Scientist: The target is a universal stress protein from Deinococcus: MIKCVLVPTDFSDRAGRAAAWARETFPDAEVRLLHVVDPLTLHAPSAVAPGGGYALSGDGLDLQRDFEVEVRERLRRLGGGELVVGQPVDEILRYVQAGPFDLLVIGATGHGDPEGSGLGGTAERLTRESPVPVVVVH

The starting design is a 94-residue minibinder: SAEELARRILERIEELAREHPNDPEAIREIEILASQEATLANMLGTRNPLVYKAGGKVRYIPVPLDEPPEGKNFGPAKSEEDARRKIEEFLRSR

Modelled complex:
């Protein structure tokens, strides 16, 4: 019995179709959205680099913060969801493993690619490594 | 707004590519910013600018909302190989 479904989203049309498919197919299940943000803070920020070279500045951190605000607002408008920070595939796998999820539903990836396989590197790892069944929605 | 934020992100990408074209940390920041811009474009329902993954790295094709500052416009990429070539040319031509 499917009671809880995880739907990772990048807010694309394909991700929206995956969420809609999950809600229509399992009307009694809880559908949770998840967006994973790659952190700019993987490198320690520096206000000034010696010799005038590149350093991660406050501008990058300000943009990251504003981006996270936009993501959280959009998730709220879509009926709720969670924002986590980290490497996308690793965080999706960790989140599905730690929660009460029965199913992982993902959108097929491809930027205008007509290839029928529809599996990008992220989708490939998720289908191979997920601790629960995975549905790929085209 | 997501549109204003997308413009700020694009300006930052262009600045990094111009001032630090070969700095690995600047390139990494560009990749992260391009991913953020692609997410915002999805929210806005737009296909411009295009972001493409090439050679295991996310690459950005700078297609401005208006006319580009130098008048250069590579247009939408037709394939991963085309995107890689266009991005590399842009980064080198700067």
């Amino acid at each position: 019995m499917i009671k809880c479904v995880l739907v990772p989203t990048d807010f694309s049309d394909r991700a929206g179709r995956a969420a809609a498919w999950a809600r229509e197919t399992f009307p009694d299940a809880e559908v949770r959205l998840l967006h994973v943000v790659d952190p700019l803070t993987l490198h320690a920020p520096s206000a000034v680099a010696p010799g005038g070279g590149y350093a991660l500045s406050g501008d990058g951190l300000d943009l990251q913060r504003d981006f996270e605000v936009e993501v959280r607002e959009r998730l709220r408008r879509l009926g709720g969801g969670e924002l986590v920070v980290g490497q996308p595939v690793d965080e999706i796998l960790r989140y599905v493993q730690a929660g009460p999820f029965d199913l992982l539903v993902i959108g097929a990836t491809g930027h205008g690619d007509p290839e029928g396989s529809g599996l990008g590197g992220t989708a490939e790892r998720l289908t191979r490594e997920s601790p629960v069944p995975v549905v790929v929605v085209h | 707004s997501a549109e204003e934020l997308a413009r700020r992100i694009l300006e930052r990408i262009e600045e990094l590519a111009r001032e630090h074209p070969n700095d690995p940390e600047a390139i990494r920041e560009i990749e992260i910013l391009a991913s953020q811009e692609a997410t915002l474009a999805n929210m806005l329902g737009t296909r411009n600018p295009l972001v493409y993954k090439a050679g295991g790295k996310v690459r950005y094709i700078p297609v401005p909302l208006d006319e580009p500052p130098e008048g250069k416009n590579f247009g939408p990429a037709k394939s991963e190989e085309d995107a890689r070539r266009k991005i590399e040319e842009f980064l080198r031509s700067r």

Where do they meet?

Colleague: Binder helix 1 lies against a target helix carrying L63, D66 and F67. Binder helix 2 shares that phenylalanine and reaches target loop residues D10, F11, S12 and L40. Several binder side chains also gather around target Y54. Every structure here, like every gain, loss or lack of change, is a computational estimate rather than a measurement.

Scientist: With the start as our working design, what does R12→F in binder helix 1 do?

Colleague: Predicted binding is about the same. Arginine hydrogen-bonds to target S57 and rests on target L63. Phenylalanine loses the bond but lies against target D59, G60 and L63, which may compensate. R12 stays.

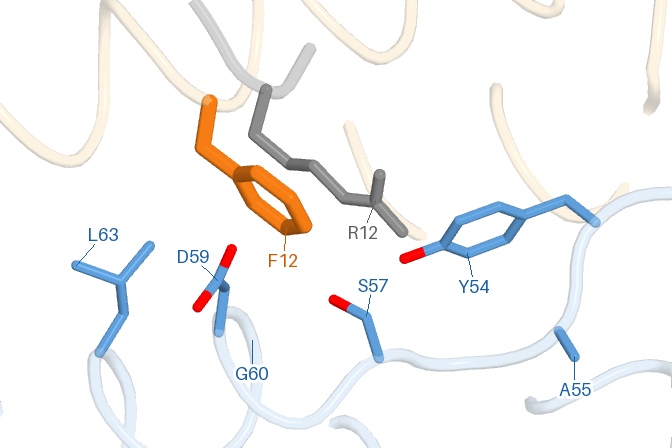
R12→F near target S57, D59, G60 and L63, with the old side chain gray, the new one orange and target residues blue. The close-ups each come from a single predicted structure, whose polar contacts are dashed; the text counts only contacts that most of the models share.

Scientist: And S1→Q, at the binder's amino terminus?

Colleague: This mutant is expected to bind about equally well. Either side chain only grazes target E70, so the extra length adds no firm contact, and the edit is dropped.

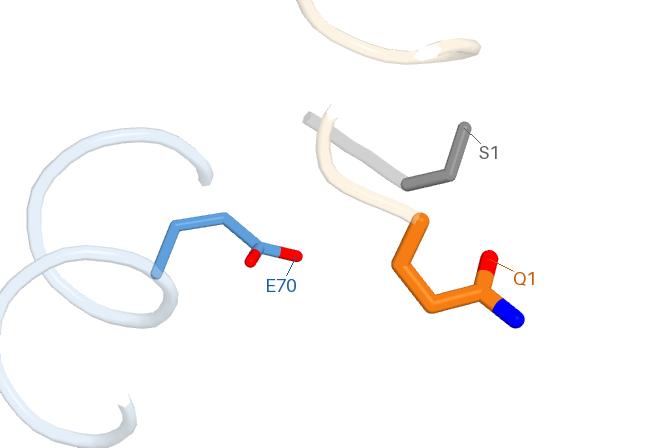
S1→Q beside target E70.

Scientist: What about L16→R in helix 1?

Colleague: It is predicted to leave binding much as it is. Leucine leans on target Y54, whereas arginine finds no lasting partner. The binder shifts, loosening other ties to that tyrosine, while binder E29 gains target L56. This suggests the tyrosine contacts are replaceable. L16 remains.

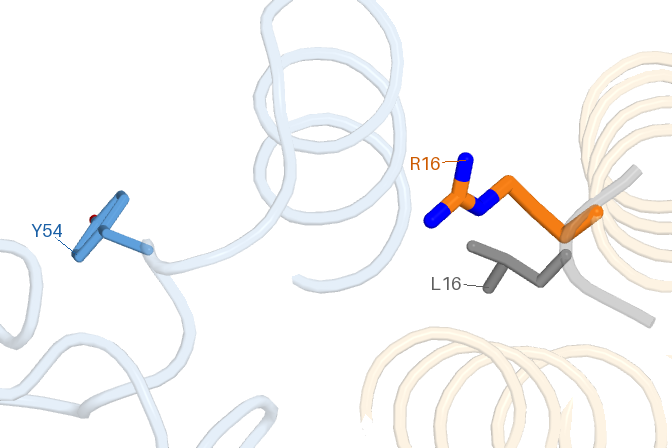
L16→R beside target Y54.

Scientist: Suppose the loop after helix 1 gets D23→Q.

Colleague: No real change in binding is expected. Aspartate sits against target Y54, while the longer, neutral glutamine merely brushes target G52. The pose moves and binder R12 loses its hydrogen bond, at no apparent cost. The edit is not kept.

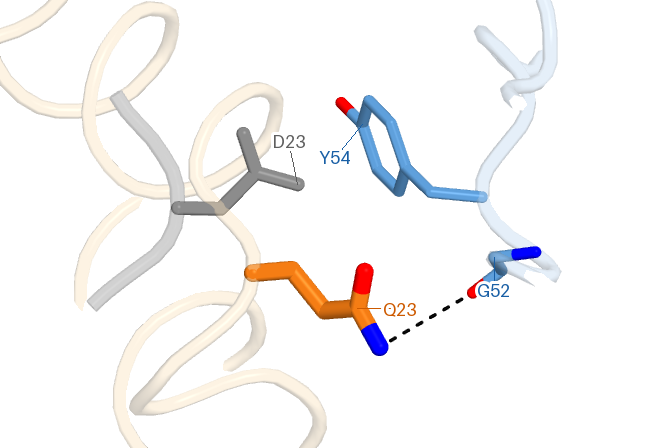
D23→Q with target G52 and Y54.

Scientist: How does N42→H in helix 2 fare?

Colleague: Predicted binding holds level. Despite a shifted pose, histidine does what asparagine does, hydrogen-bonding to the backbone of target D10 and contacting target F11 and S12. Both can donate a hydrogen bond, which plausibly explains the match. N42 stays.

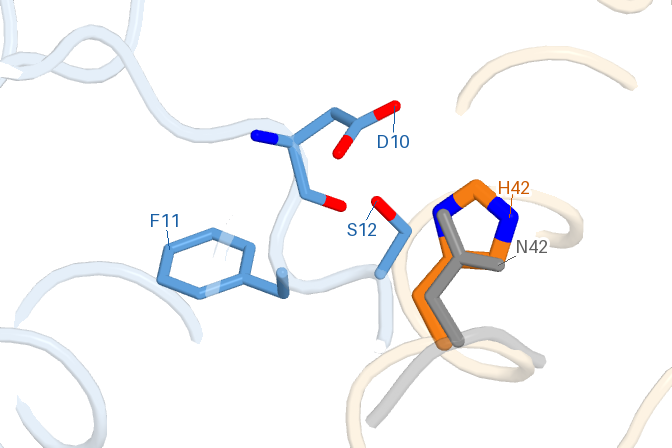
N42→H with target D10, F11 and S12.

Scientist: What if A2→K in helix 1 comes with A26→Y and M43→Q in helix 2?

Colleague: That mutant is expected to be a far weaker binder, and is discarded. It has no reliable bound pose. Originally, A2 skims target E70, A26 touches target Y54, and M43 nestles among target F11, V71 and R74. Polar glutamine may suit that largely greasy patch poorly, or tyrosine may crowd its neighbours, but the effects cannot be separated.

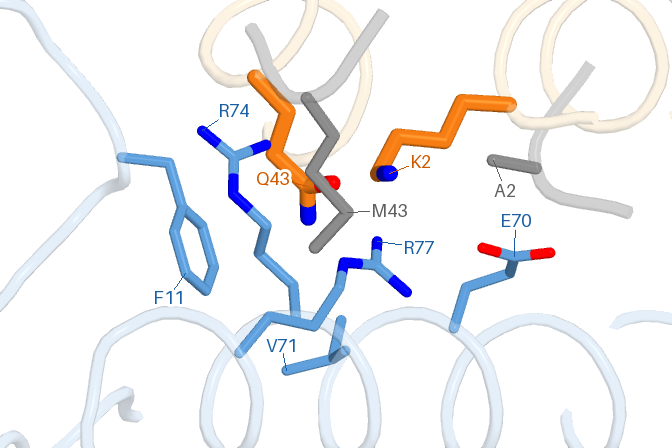
M43→Q and A2→K with target F11, E70, V71 and R74.

Scientist: What does N42→V do alone?

Colleague: It is predicted to impair binding, so asparagine remains. Valine still contacts target F11 and S12 but cannot hydrogen-bond to target D10. The binder also shifts, taking its L16, D23 and A26 off target Y54. Valine branches close to the backbone, which is awkward in a helix, so its shape may be responsible.

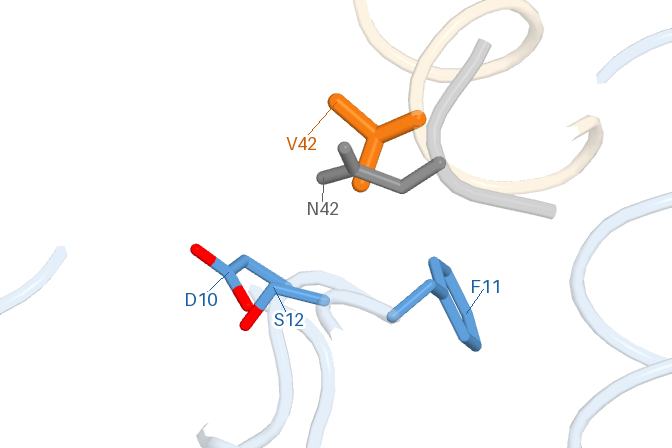
N42→V with target D10, F11 and S12.

Scientist: And Y52→G, in binder strand 1?

Colleague: Expected binding is roughly unchanged. Tyrosine has no consistent target partner, and glycine only skims target A20 and E24. In the shifted pose, nearby binder residues reach target W21 and H138 without evident benefit. The working design keeps Y52.

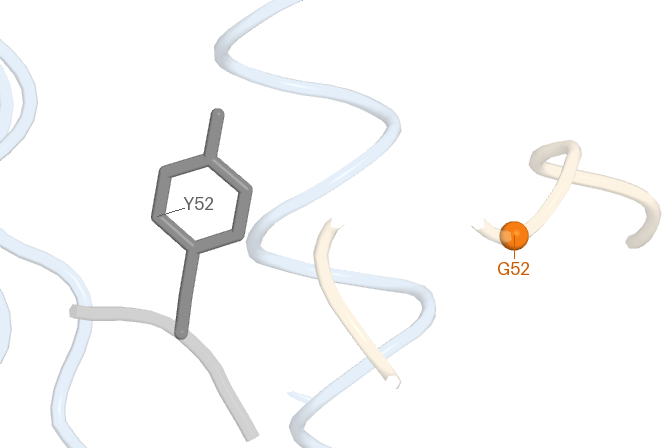
Y52→G, with the old binder laid onto the new pose and no target residue close enough to draw.

Scientist: What happens with R8→W in helix 1?

Colleague: The edit is predicted to impair binding severely and is rejected. Arginine lies on target L63 and forms a salt bridge with target D66. With tryptophan, the binder cannot be placed with confidence. Lost charge pairing, the bulky ring or both could be the cause.

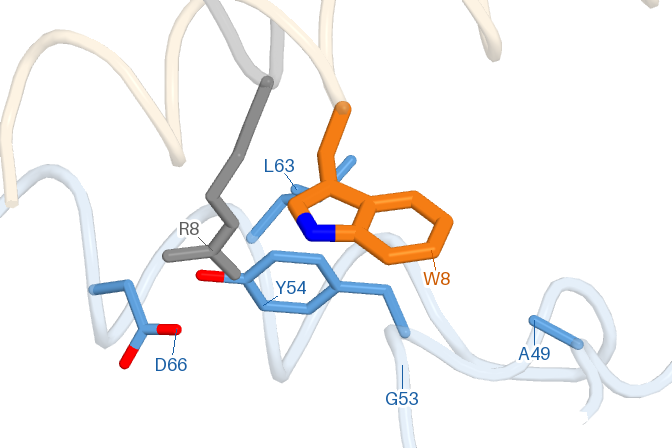
R8→W with target Y54, L63 and D66.

Scientist: Take I9→F in helix 1, I32→T in helix 2 and Y52→L in strand 1 together.

Colleague: A weaker binder is expected, so none is adopted. F9 retains isoleucine's contact with target L63 and adds target F67. T32 still meets target L40, and position 52 remains without a steady partner. The pose shifts, but these contacts don't explain the loss.

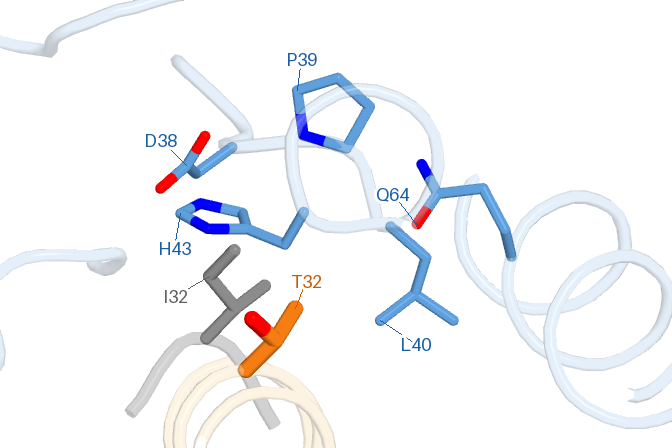
I32→T with target D38, P39 and L40.

Scientist: How about L16→F in helix 1, with N42→S and M43→D in helix 2?

Colleague: Together they are predicted to impair binding greatly, and are set aside. The original residues touch target Y54, the target's D10 loop and the patch around target V71, respectively, while the mutant has no trustworthy pose. Burying a charged aspartate in methionine's place could be costly. Both mutants replacing M43 fare very badly, though each carries other edits.

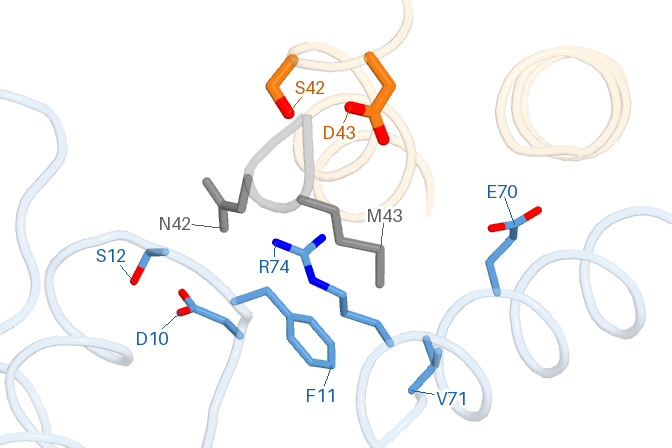
M43→D and N42→S, laid onto the earlier design's pose, with target D10, F11, S12, V71 and R74.

Scientist: What does H20→N do, in the loop after helix 1?

Colleague: It is predicted to improve binding, and this mutant becomes the working design. Histidine and the smaller asparagine both rest against target Y54. The pose shifts, but the contacts offer no clear reason for the gain.

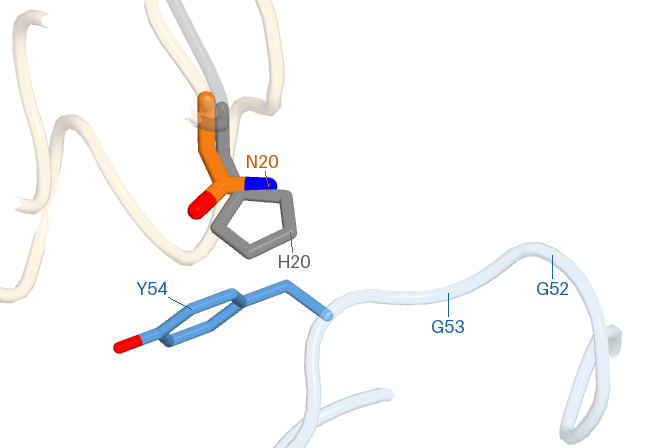
H20→N with target G52, G53 and Y54.

Scientist: On that background, what about E14→L in helix 1, Q36→F in helix 2 and P49→Y in strand 1?

Colleague: This mutant is expected to be a stronger binder, so all three edits join the working design. Q36 hydrogen-bonds to target Q64 and touches target F67. F36 gives up the bond and fits against target V37, Q64 and F67, while the shifted pose brings binder A2 onto target E70. The ring plausibly suits this partly hydrophobic surface. Positions 14 and 49 lack steady target contacts before and after, but could act through the fold, so F36 cannot take sole credit.

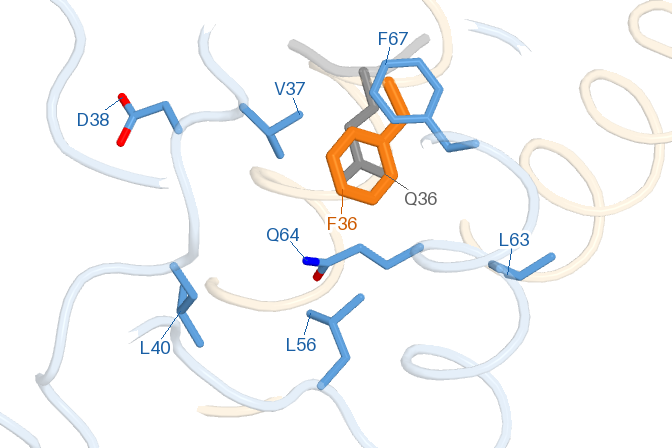
Q36→F with target V37, Q64 and F67.

Scientist: And E31→D in helix 2?

Colleague: Predicted binding is similar to the new working design's. The edit shortens the side chain and preserves its charge, and neither version steadily engages the target. E31 stays.

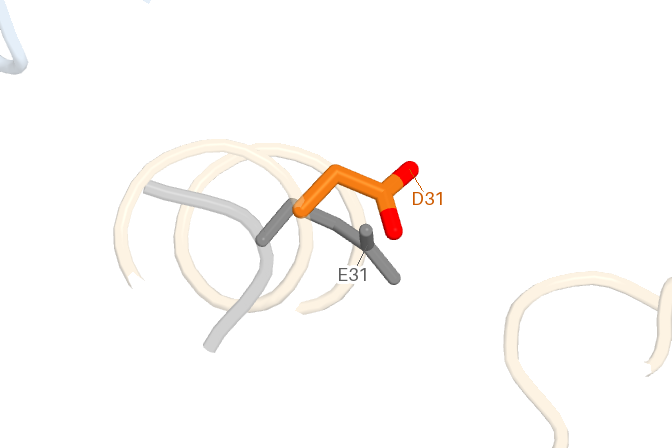
E31→D, with no target residue close enough to draw.

Scientist: What comes of N42→A?

Colleague: It is expected to bind about as well, and is not adopted. Alanine loses the hydrogen bond and only brushes target D10 and F11. As the pose shifts, binder R28 and E31 gain contacts, and binder I32 trades target L40 for target Y54. The bond therefore looks dispensable here. Alanine suits helices, which fits shape being valine's problem, although the backgrounds differ.

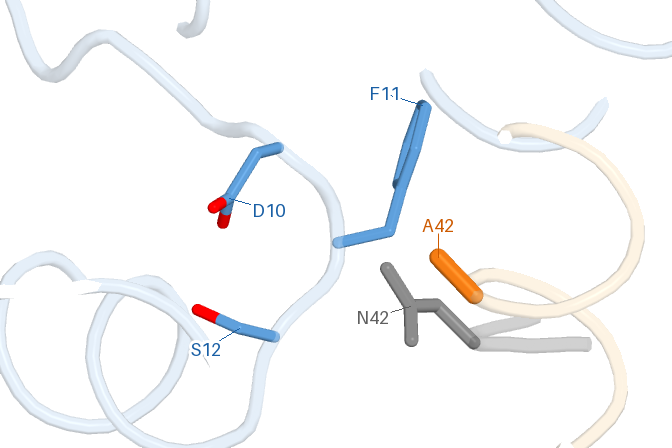
N42→A with target D10, F11 and S12.

Scientist: And S1→H at the terminus?

Colleague: The predicted effect on binding is neutral. Histidine, like serine, scarcely reaches target E70, and binder R12 loses its bond to target S57 without apparent penalty. S1 remains.

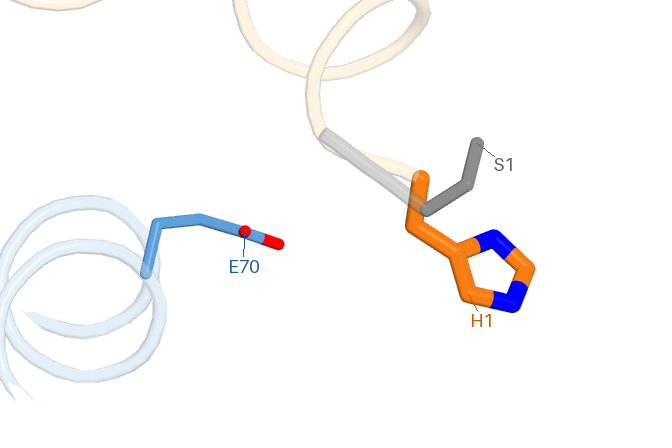
S1→H beside target E70.

Scientist: What about R12→K in helix 1, with R28→E and I32→S in helix 2?

Colleague: This mutant is expected to be neither stronger nor weaker, so the working design stands. K12 loses the bond to target S57, keeps target L63 and adds target D59. E28 settles against target L40, which arginine only grazes, while S32 gives up most of isoleucine's contact with target P39 and L40. Gains and losses may cancel.

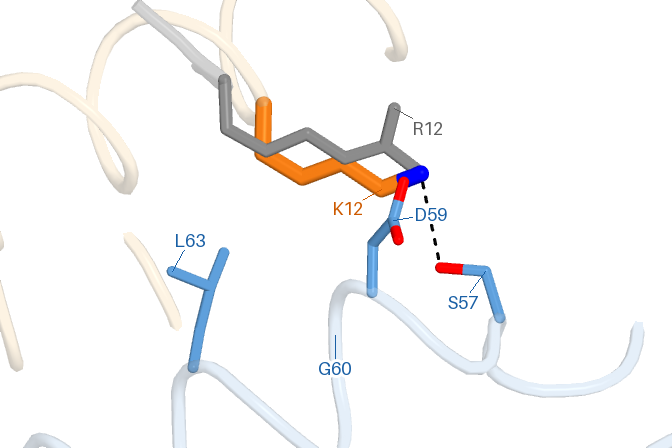
R12→K with target S57, D59, G60 and L63.

Scientist: Which design is best overall?

Colleague: The one carrying E14→L, H20→N, Q36→F and P49→Y. It is expected to be a far stronger binder than the start, and its interface is confidently modelled: SAEELARRILERILELARENPNDPEAIREIEILASFEATLANMLGTRNYLVYKAGGKVRYIPVPLDEPPEGKNFGPAKSEEDARRKIEEFLRSR

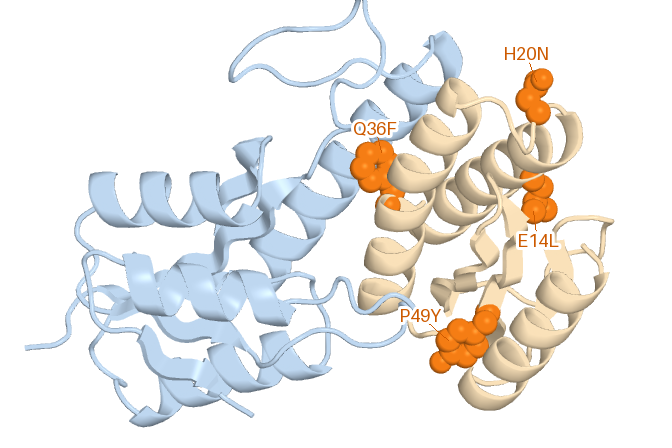
The final complex, with the target pale blue, the binder pale orange and side chains that differ from the start as orange spheres.

Scientist: So what does this target want from a binder?

Colleague: The predictions favor hydrophobic coverage of target F11, L63 and F67 by two helices. Binder L5, I9, L33 and L40 supply aliphatic contacts, alongside T39, while I32 covers target P39 and L40. An aromatic ring at binder position 36 and a flexible, nonpolar methionine at 43 appear suitable, though that evidence comes from combined edits. Arginine is favored at binder position 8, paired with target D66, and asparagine over histidine at 20, although the final interface has no steady contact with target Y54.

Binder positions 1, 12, 23 and 31 tolerate the replacements tried, and 42 accepts asparagine, histidine or alanine. The predictions argue against tryptophan at 8, valine at 42 and, less certainly, polar or charged side chains at 43.